# Side-chain changes in a minibinder against a DUF86 domain-containing protein

A methionine lay at the heart of the modelled binding site on the target, a DUF86 domain-containing protein from Sphingobacteriaceae. Its flexible, nonpolar side chain belonged to a largely helical surface of leucines, isoleucines and alanines, bordered by lysines and glutamates. An 87-residue minibinder covered this surface mainly with its first two helices. All structures and effects on binding described here were computed, and none was measured.

Target sequence: MSDDIENLPVYQKAKEILILAKHICESLKEDGQKEHIEHQILSNAMIISAKIAGAVGCDLYSLKMENLVKIKFAVREMFEGILFARLIKINPNDYVQLMRTAIEEFRLEYVKWIRTFSQADDLKDDWAIRYVIDKTDDFDVKMVSNDDRIPNPDDPDSRWFDWDDEDL

Starting binder sequence: MIRAYLKVFADILDILLEDDDDDSGDGDDETLRRDLDILVEVFLDSLKENLSRIVRHHFDDERIIRRVDKYYRLFKKRVREALDERL

The predicted pose of the binder on its target:
């Protein structure tokens, strides 16, 4: 199989995420936590692409899926760094929304990509973990709209994610 | 596997170096050095993780262990060549 990673749409979206993450890091105001936040954002943005390479380079389904799960964690850790930077007011709010959009575009390609994985040459997990992919069309559509990302303070069901004061 | 890793490494390296060419009053060598250190760390960890899974299936095969070491050295050499070419 000559699937060149260069032509893989999920990889193109991963590169766009890295470019945006780099710009976000460059925009951060000086703060005692700036270097830590930059490291969290940038390292995880790079991990996304590195794990795509790992999945492309591995023929065993369970090993491919291990790389794919690590991608999900890296996206989450990267975005948490961006959210924290906004929380302490060292980045503009526009970057949070831009990254949400970039992540959603990446997620759509990720879902399409994992459906192409062959399970024929797989190895049973010694820890009794099996990777099941839901192949229904439920995941092929954008799951976040602009209305859902901007809570209505008059609607108690649309409130923002509740932050615990201990998380601050 | 190695070809994909090298391609991604080169692409990320190009992204990190792209801003040095022109209008940057912030051609901050300290920032670029930090970003390159992160890149190398991420890719060393990722490559070793995948190779460790492969070696687990072939634990008694010293040929695979020697290949891992060879590919690691090749990866480092190409990192140095890319940096020298851009710097």
């Amino acid at each position: 199989m000559s699937d060149d990673i260069e032509n893989l749409p999920v990889y193109q979206k991963a590169k766009e995420i890295l470019i945006l993450a780099k710009h976000i890091c460059e925009s951060l105001k000086e703060d005692g936590q700036k270097e830590h936040i930059e490291h969290q954002i940038l390292s995880n943005a790079m991990i996304i692409s590195a794990k795509i390479a790992g999945a492309v380079g591995c023929d065993l389904y369970s090993l491919k899926m291990e790389n794919l799960v690590k991608i999900k964690f890296a996206v989450r850790e990267m975005f948490e760094g961006i959210l924290f930077a906004r929380l302490i007011k060292i980045n503009p709010n526009d970057y949070v929304q831009l990254m949400r959009t970039a992540i959603e575009e990446f997620r759509l390609e990720y879902v399409k990509w994992i459906r192409t994985f062959s399970q024929a040459d797989d190895l049973k997990d010694d820890w009794a973990i099996r990777y099941v992919i839901d192949k229904t069309d439920d995941f092929d559509v954008k799951m976040v709209s602009n209305d859902d990302r901007i809570p209505n303070p008059d609607d108690p069901d649309s409130r923002w994610f509740d932050w615990d004061d201990e998380d601050l | 596997m190695i070809r994909a890793y090298l391609k991604v490494f080169a692409d990320i390296l190009d992204i990190l170096l792209e801003d040095d060419d022109d209008d940057s009053g912030d051609g901050d060598d300290e920032t670029l050095r930090r970003d390159l250190d992160i890149l190398v760390e991420v890719f060393l960890d990722s490559l070793k993780e995948n190779l460790s899974r492969i070696v687990r299936h072939h634990f008694d095969d010293e040929r695979i262990i020697r290949r891992v070491d060879k590919y690691y050295r090749l990866f480092k050499k190409r990192v140095r060549e890319a940096l020298d070419e851009r710097l």

Each variant was made from, and compared with, the best design so far, called the reference.

## Met1→Leu/Asp35→Tyr/Val42→Leu/Phe43→Asn

The binder's terminal Met1 rested on target Gly57. In helix 2, Asp35 touched target Leu42, Val42 lay against target Ser43, Met46 and Ile47, and Phe43 covered target Ala50.

Together, the changes were predicted to impair binding and were dropped. Leu1 added target Gly54 and Tyr35 hydrogen-bonded to target Glu38, but Leu42 lost Met46 and Asn43 only grazed Ala50. Binder Asp19 also lost its salt bridge to target Lys22. Poorer nonpolar packing may have outweighed the gains, although no single change could be blamed.

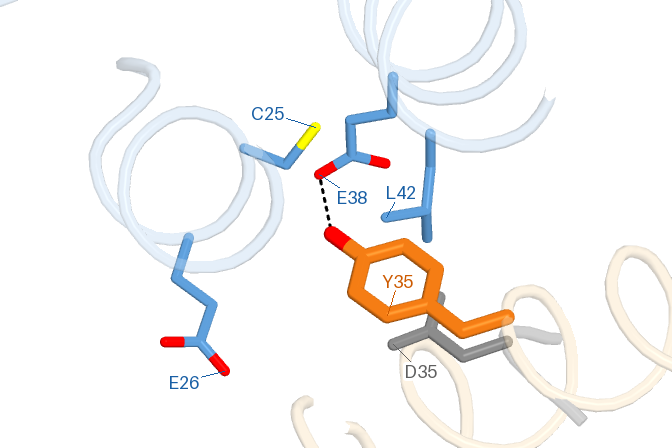
Binder Asp35→Tyr is shown near target Glu38 and Leu42, with the old side chain gray, the new one orange and target residues blue. Each close-up shows one of several predicted models, with close polar atoms joined by dashes; only those that persist from model to model count as bonds in the text.

## Ser46→Leu

Binder Ser46, in helix 2, made only glancing contact with target Ala50 and Lys51. Leucine left predicted binding about the same and was not kept. It packed against both residues, but binder contacts with target Asn67 and Leu123 disappeared, possibly cancelling the benefit.

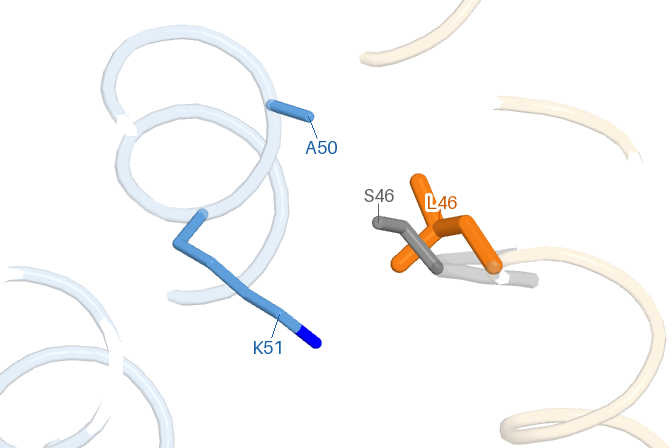
Binder Ser46→Leu is shown with target Ala50 and Lys51.

## Ile12→Lys

In helix 1, binder Ile12 sat against target Leu18 and Met46. Lysine was predicted to impair binding severely, and the reference stood. The new side chain retained Leu18 and reached target Ser49 but lost Met46. Placing a charge in this nonpolar patch probably cost hydration that no acidic partner repaid.

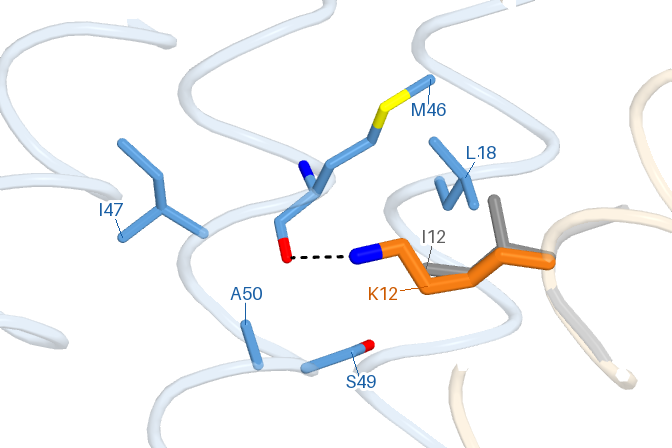
Binder Ile12→Lys is shown with target Leu18, Met46 and Ser49.

## Ala4→Asn

Binder Ala4, early in helix 1, touched target Ala53. Asparagine made little difference to predicted binding and was not adopted. It met the same alanine without adding a hydrogen bond to the target, suggesting room for a larger polar group but no reward for it.

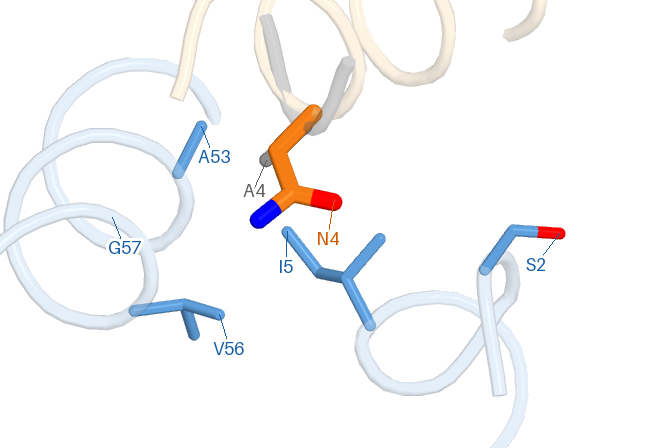
Binder Ala4→Asn is shown with target Ile5, Ala53 and Gly57.

## Asp19→Glu

Asp19, in binder helix 1, formed a salt bridge with target Lys22 while lying near the like charge of target Glu26. With glutamate, predicted binding was essentially unchanged, so aspartate stayed. The longer side chain lay along Lys22 and hydrogen-bonded to target His23, while binder Asp35 took over the salt bridge. The acid remained close to Glu26, so any repulsion probably persisted.

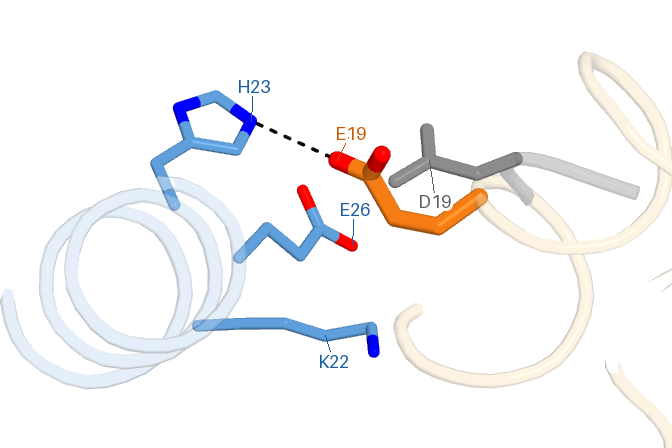
Binder Asp19→Glu is shown with target Lys22, His23 and Glu26.

## Lys7→Glu/Ile12→Gln/Ile15→Met/Leu39→Phe

In binder helix 1, Lys7 touched target Ile5 and Glu6, Ile12 met target Leu18 and Met46, and Ile15 met target Ile19. Binder Leu39 reached Met46 from helix 2.

The combination was predicted neither to improve nor to impair binding and was set aside. Glu7 brought a like charge near target Glu6, and Gln12 exchanged its former partners for target Tyr11 and a hydrogen bond to target Ser49. Met15 spread across target Lys15, Leu18 and Ile19, while Phe39 retained Met46. Gains and losses may have balanced, but their separate effects were unresolved.

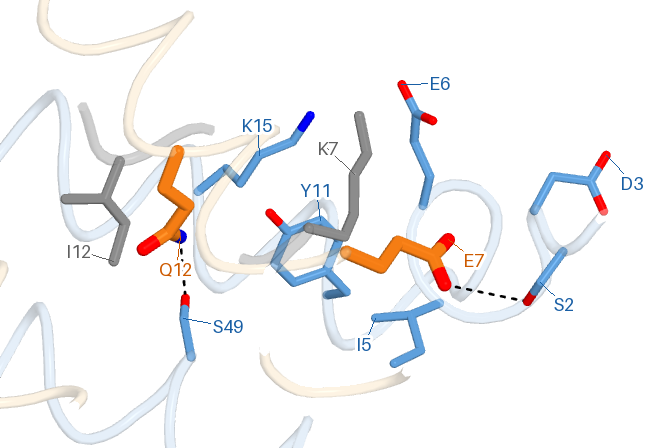
Binder Lys7→Glu/Ile12→Gln is shown with target Ile5, Glu6, Tyr11 and Ser49.

## Ile12→Leu

The reference still had binder Ile12 against target Leu18 and Met46. Leucine was predicted to improve binding, and this variant became the reference. Leu12 kept both partners and added target Ser49. Nearby, binder Ile15 gained contact with target Lys15, which lost its salt bridge to binder Asp11.

Leucine branches farther from the backbone than isoleucine and generally suits helices better, so it may have fitted this patch more comfortably. Lysine and glutamine had also reached Ser49, but only leucine did so while remaining nonpolar and holding Met46.

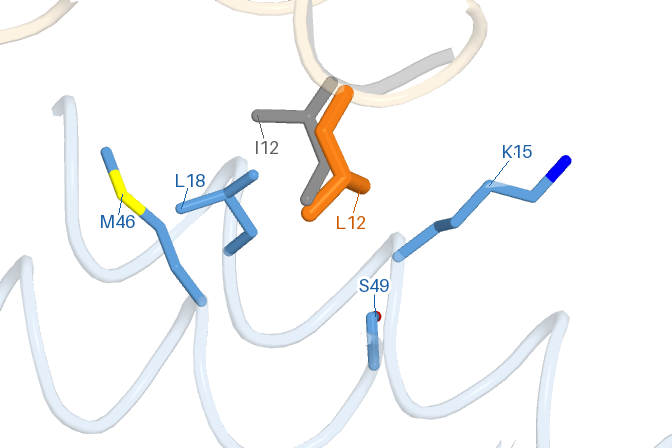
Binder Ile12→Leu is shown with target Lys15, Leu18, Met46 and Ser49.

## Arg34→Phe

Arg34, in binder helix 2, lay against target Glu38 and formed a salt bridge with it. The change to phenylalanine was predicted to improve binding and was carried forward with Leu12. The ring contacted target Glu35, Glu38 and His39, and binder Ile38 gained target Leu42. Broader packing, perhaps against the histidine ring and the glutamates' methylene groups, appeared to compensate for the lost charge pair.

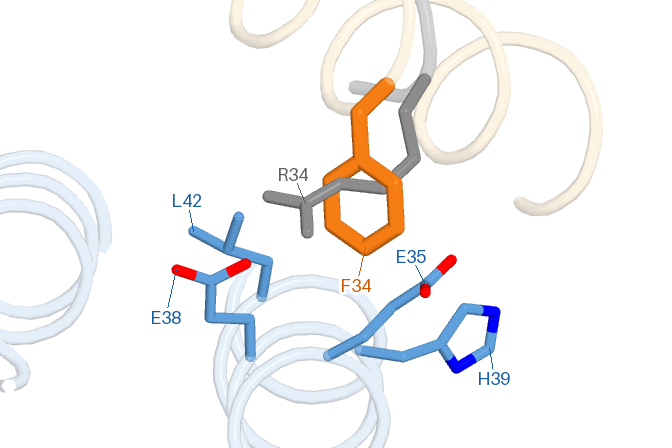
Binder Arg34→Phe is shown with target Glu35, Glu38, His39 and Leu42.

## His57→Lys

At the far end of helix 2, binder His57 touched Leu123 in a target loop. Lysine was predicted to impair binding, so histidine was retained. Lys57 still touched Leu123, and the contacts did not explain the difference.

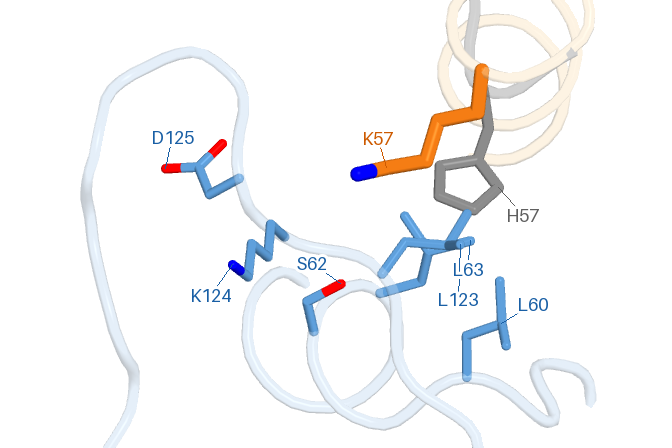
Binder His57→Lys is shown with target Leu63, Leu123 and Lys124.

## Asp19→Met/Asn50→Asp/Arg53→Ser/Ile65→Lys

Binder Asp19 paired with target Lys22 near target Glu26. In helix 2, Asn50 hydrogen-bonded to target Asn67 and the backbone of target Gly54, while Arg53 touched target Leu63 and formed a salt bridge with target Glu66. Ile65, in binder helix 3, had no lasting contact with the target.

These changes were jointly predicted to improve binding, and all entered the reference. Met19 lay across target Ile19, Lys22 and His23. Asp50 kept the bond to Asn67 and gained a salt bridge with target Lys51, Ser53 hydrogen-bonded to Glu66, and Lys65 found no steady partner on the target. Removing an acid near Glu26 and adding one near Lys51 plausibly improved the charge match, although neither change was tested alone.

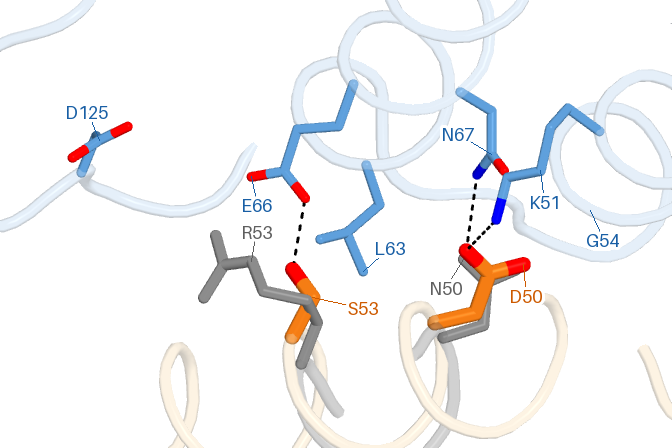
Binder Asn50→Asp/Arg53→Ser is shown with target Lys51, Leu63, Glu66 and Asn67.

## Phe34→Arg

Binder Phe34 spanned target Glu35, Glu38 and His39. Restoring arginine had little predicted effect on binding, and phenylalanine stayed. Arg34 recovered the Glu38 salt bridge but approached the positive charge of target Lys22, and binder Ile38 lost target Leu42. The ring's earlier advantage was not reproduced, so it may have depended on the surrounding sequence.

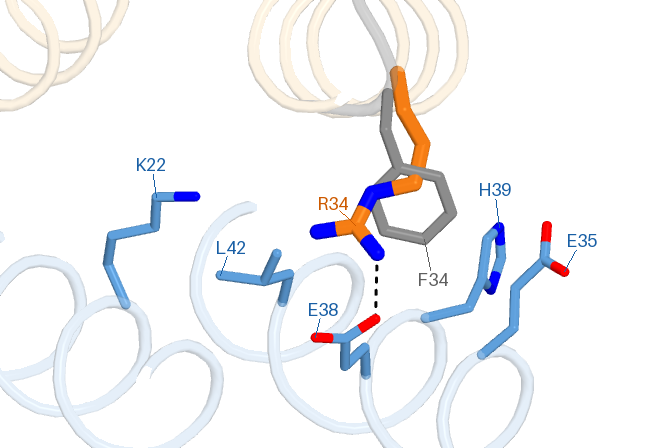
Binder Phe34→Arg is shown with target Lys22, Glu35, Glu38 and His39.

## Glu41→Gln

Binder Glu41, in helix 2, only brushed target His39. Predicted binding held level with glutamine, which was not retained. Gln41 made no persistent target contact, suggesting that the charge at this peripheral position mattered little.

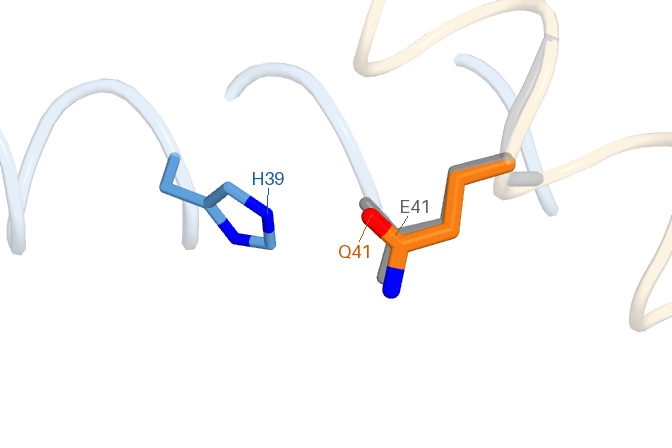
Binder Glu41→Gln is shown with target His39.

## Ile15→Gly

In helix 1, binder Ile15 rested on target Lys15 and Ile19. Removing its side chain left predicted binding much as before, and the reference was unchanged. Gly15 lost both contacts and binder Leu12 lost target Met46, but Lys15 now touched Leu12 and formed a salt bridge with binder Asp11. These neighbours may have made up for the missing side chain.

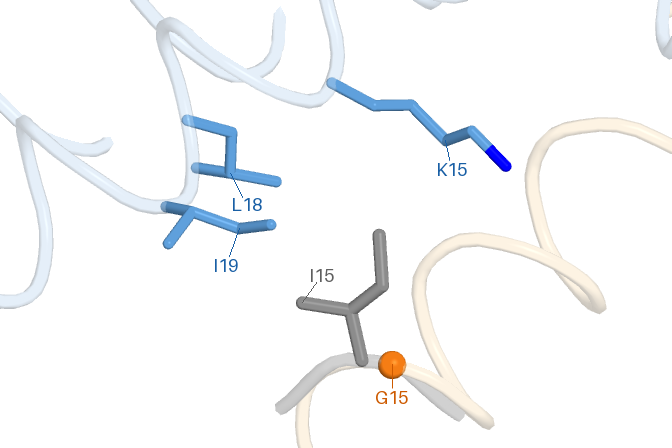
Binder Ile15→Gly is shown with target Lys15, Leu18 and Ile19.

## Val42→Ala

Binder Val42 sat against target Ser43, Met46 and Ile47. Alanine was predicted to bind about equally well and was not carried forward. It scarcely reached those residues, while binder Leu16 regained contact with Met46, perhaps offsetting the loss. Valine's full bulk therefore seemed dispensable in this design.

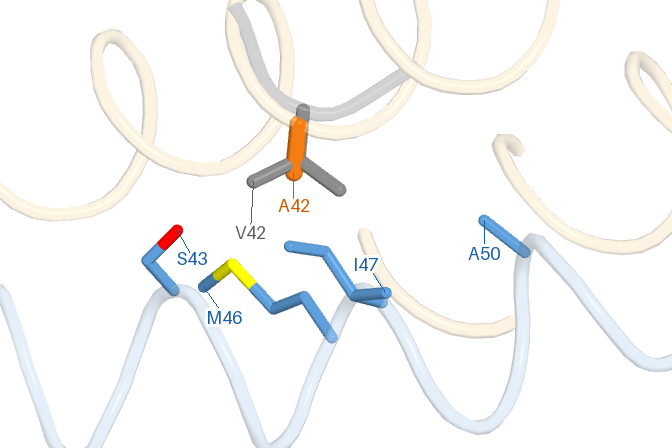
Binder Val42→Ala is shown with target Ser43, Met46 and Ile47.

## Glu49→Arg

Glu49, in binder helix 2, formed salt bridges with target Lys51 and Lys70. Reversing its charge produced no clear shift in predicted binding, and glutamate remained. Arg49 lost both bridges and only skimmed Lys70, while binder Ser53 lost its hydrogen bond to target Glu66. The contacts did not account for this tolerance, although exposed salt bridges often contribute little because water competes for the charges.

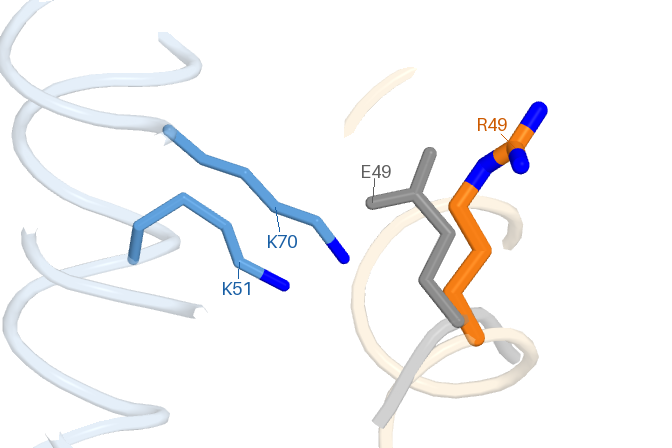
Binder Glu49→Arg is shown with target Lys51 and Lys70.

## Ile12→Leu/Asp19→Met/Arg34→Phe/Asn50→Asp/Arg53→Ser/Ile65→Lys

The best design overall carried these six changes. Together they were predicted to improve binding greatly over the starting design, and the interface was modelled with confidence.

Final binder sequence: MIRAYLKVFADLLDILLEMDDDDSGDGDDETLRFDLDILVEVFLDSLKEDLSSIVRHHFDDERIKRRVDKYYRLFKKRVREALDERL

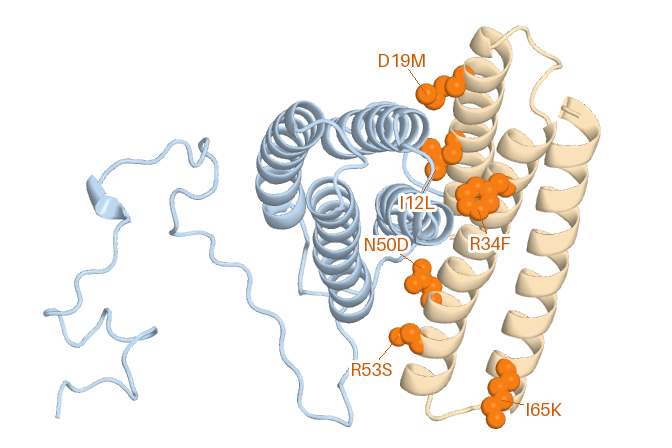
The whole final complex is shown with the target pale blue, the binder pale orange and the side chains that differ from the start as orange spheres.

The predictions favored a nonpolar centre, with binder Leu12, Ile38, Leu39 and Val42 around target Met46, and binder Tyr5, Val8 and Phe43 over the patch formed by target Ala50 and Ala53. Leucine at binder position 12 was the clearest individual preference. Toward the edges, the predictions favored histidine over lysine at 57 and, less consistently, phenylalanine at 34. They also favored a group comprising nonpolar Met19 along target Lys22, acidic Asp50 beside target Lys51 and small, polar Ser53 beside target Glu66, accompanied by binder Lys65.

Binder positions 4, 15, 41, 42, 46 and 49 tolerated the single changes tried without predicted gain. The predictions argued against lysine at 57, against the combination that put asparagine at 43 and thinned the central packing, and most strongly against lysine at 12, facing the target's nonpolar Leu18 and Met46.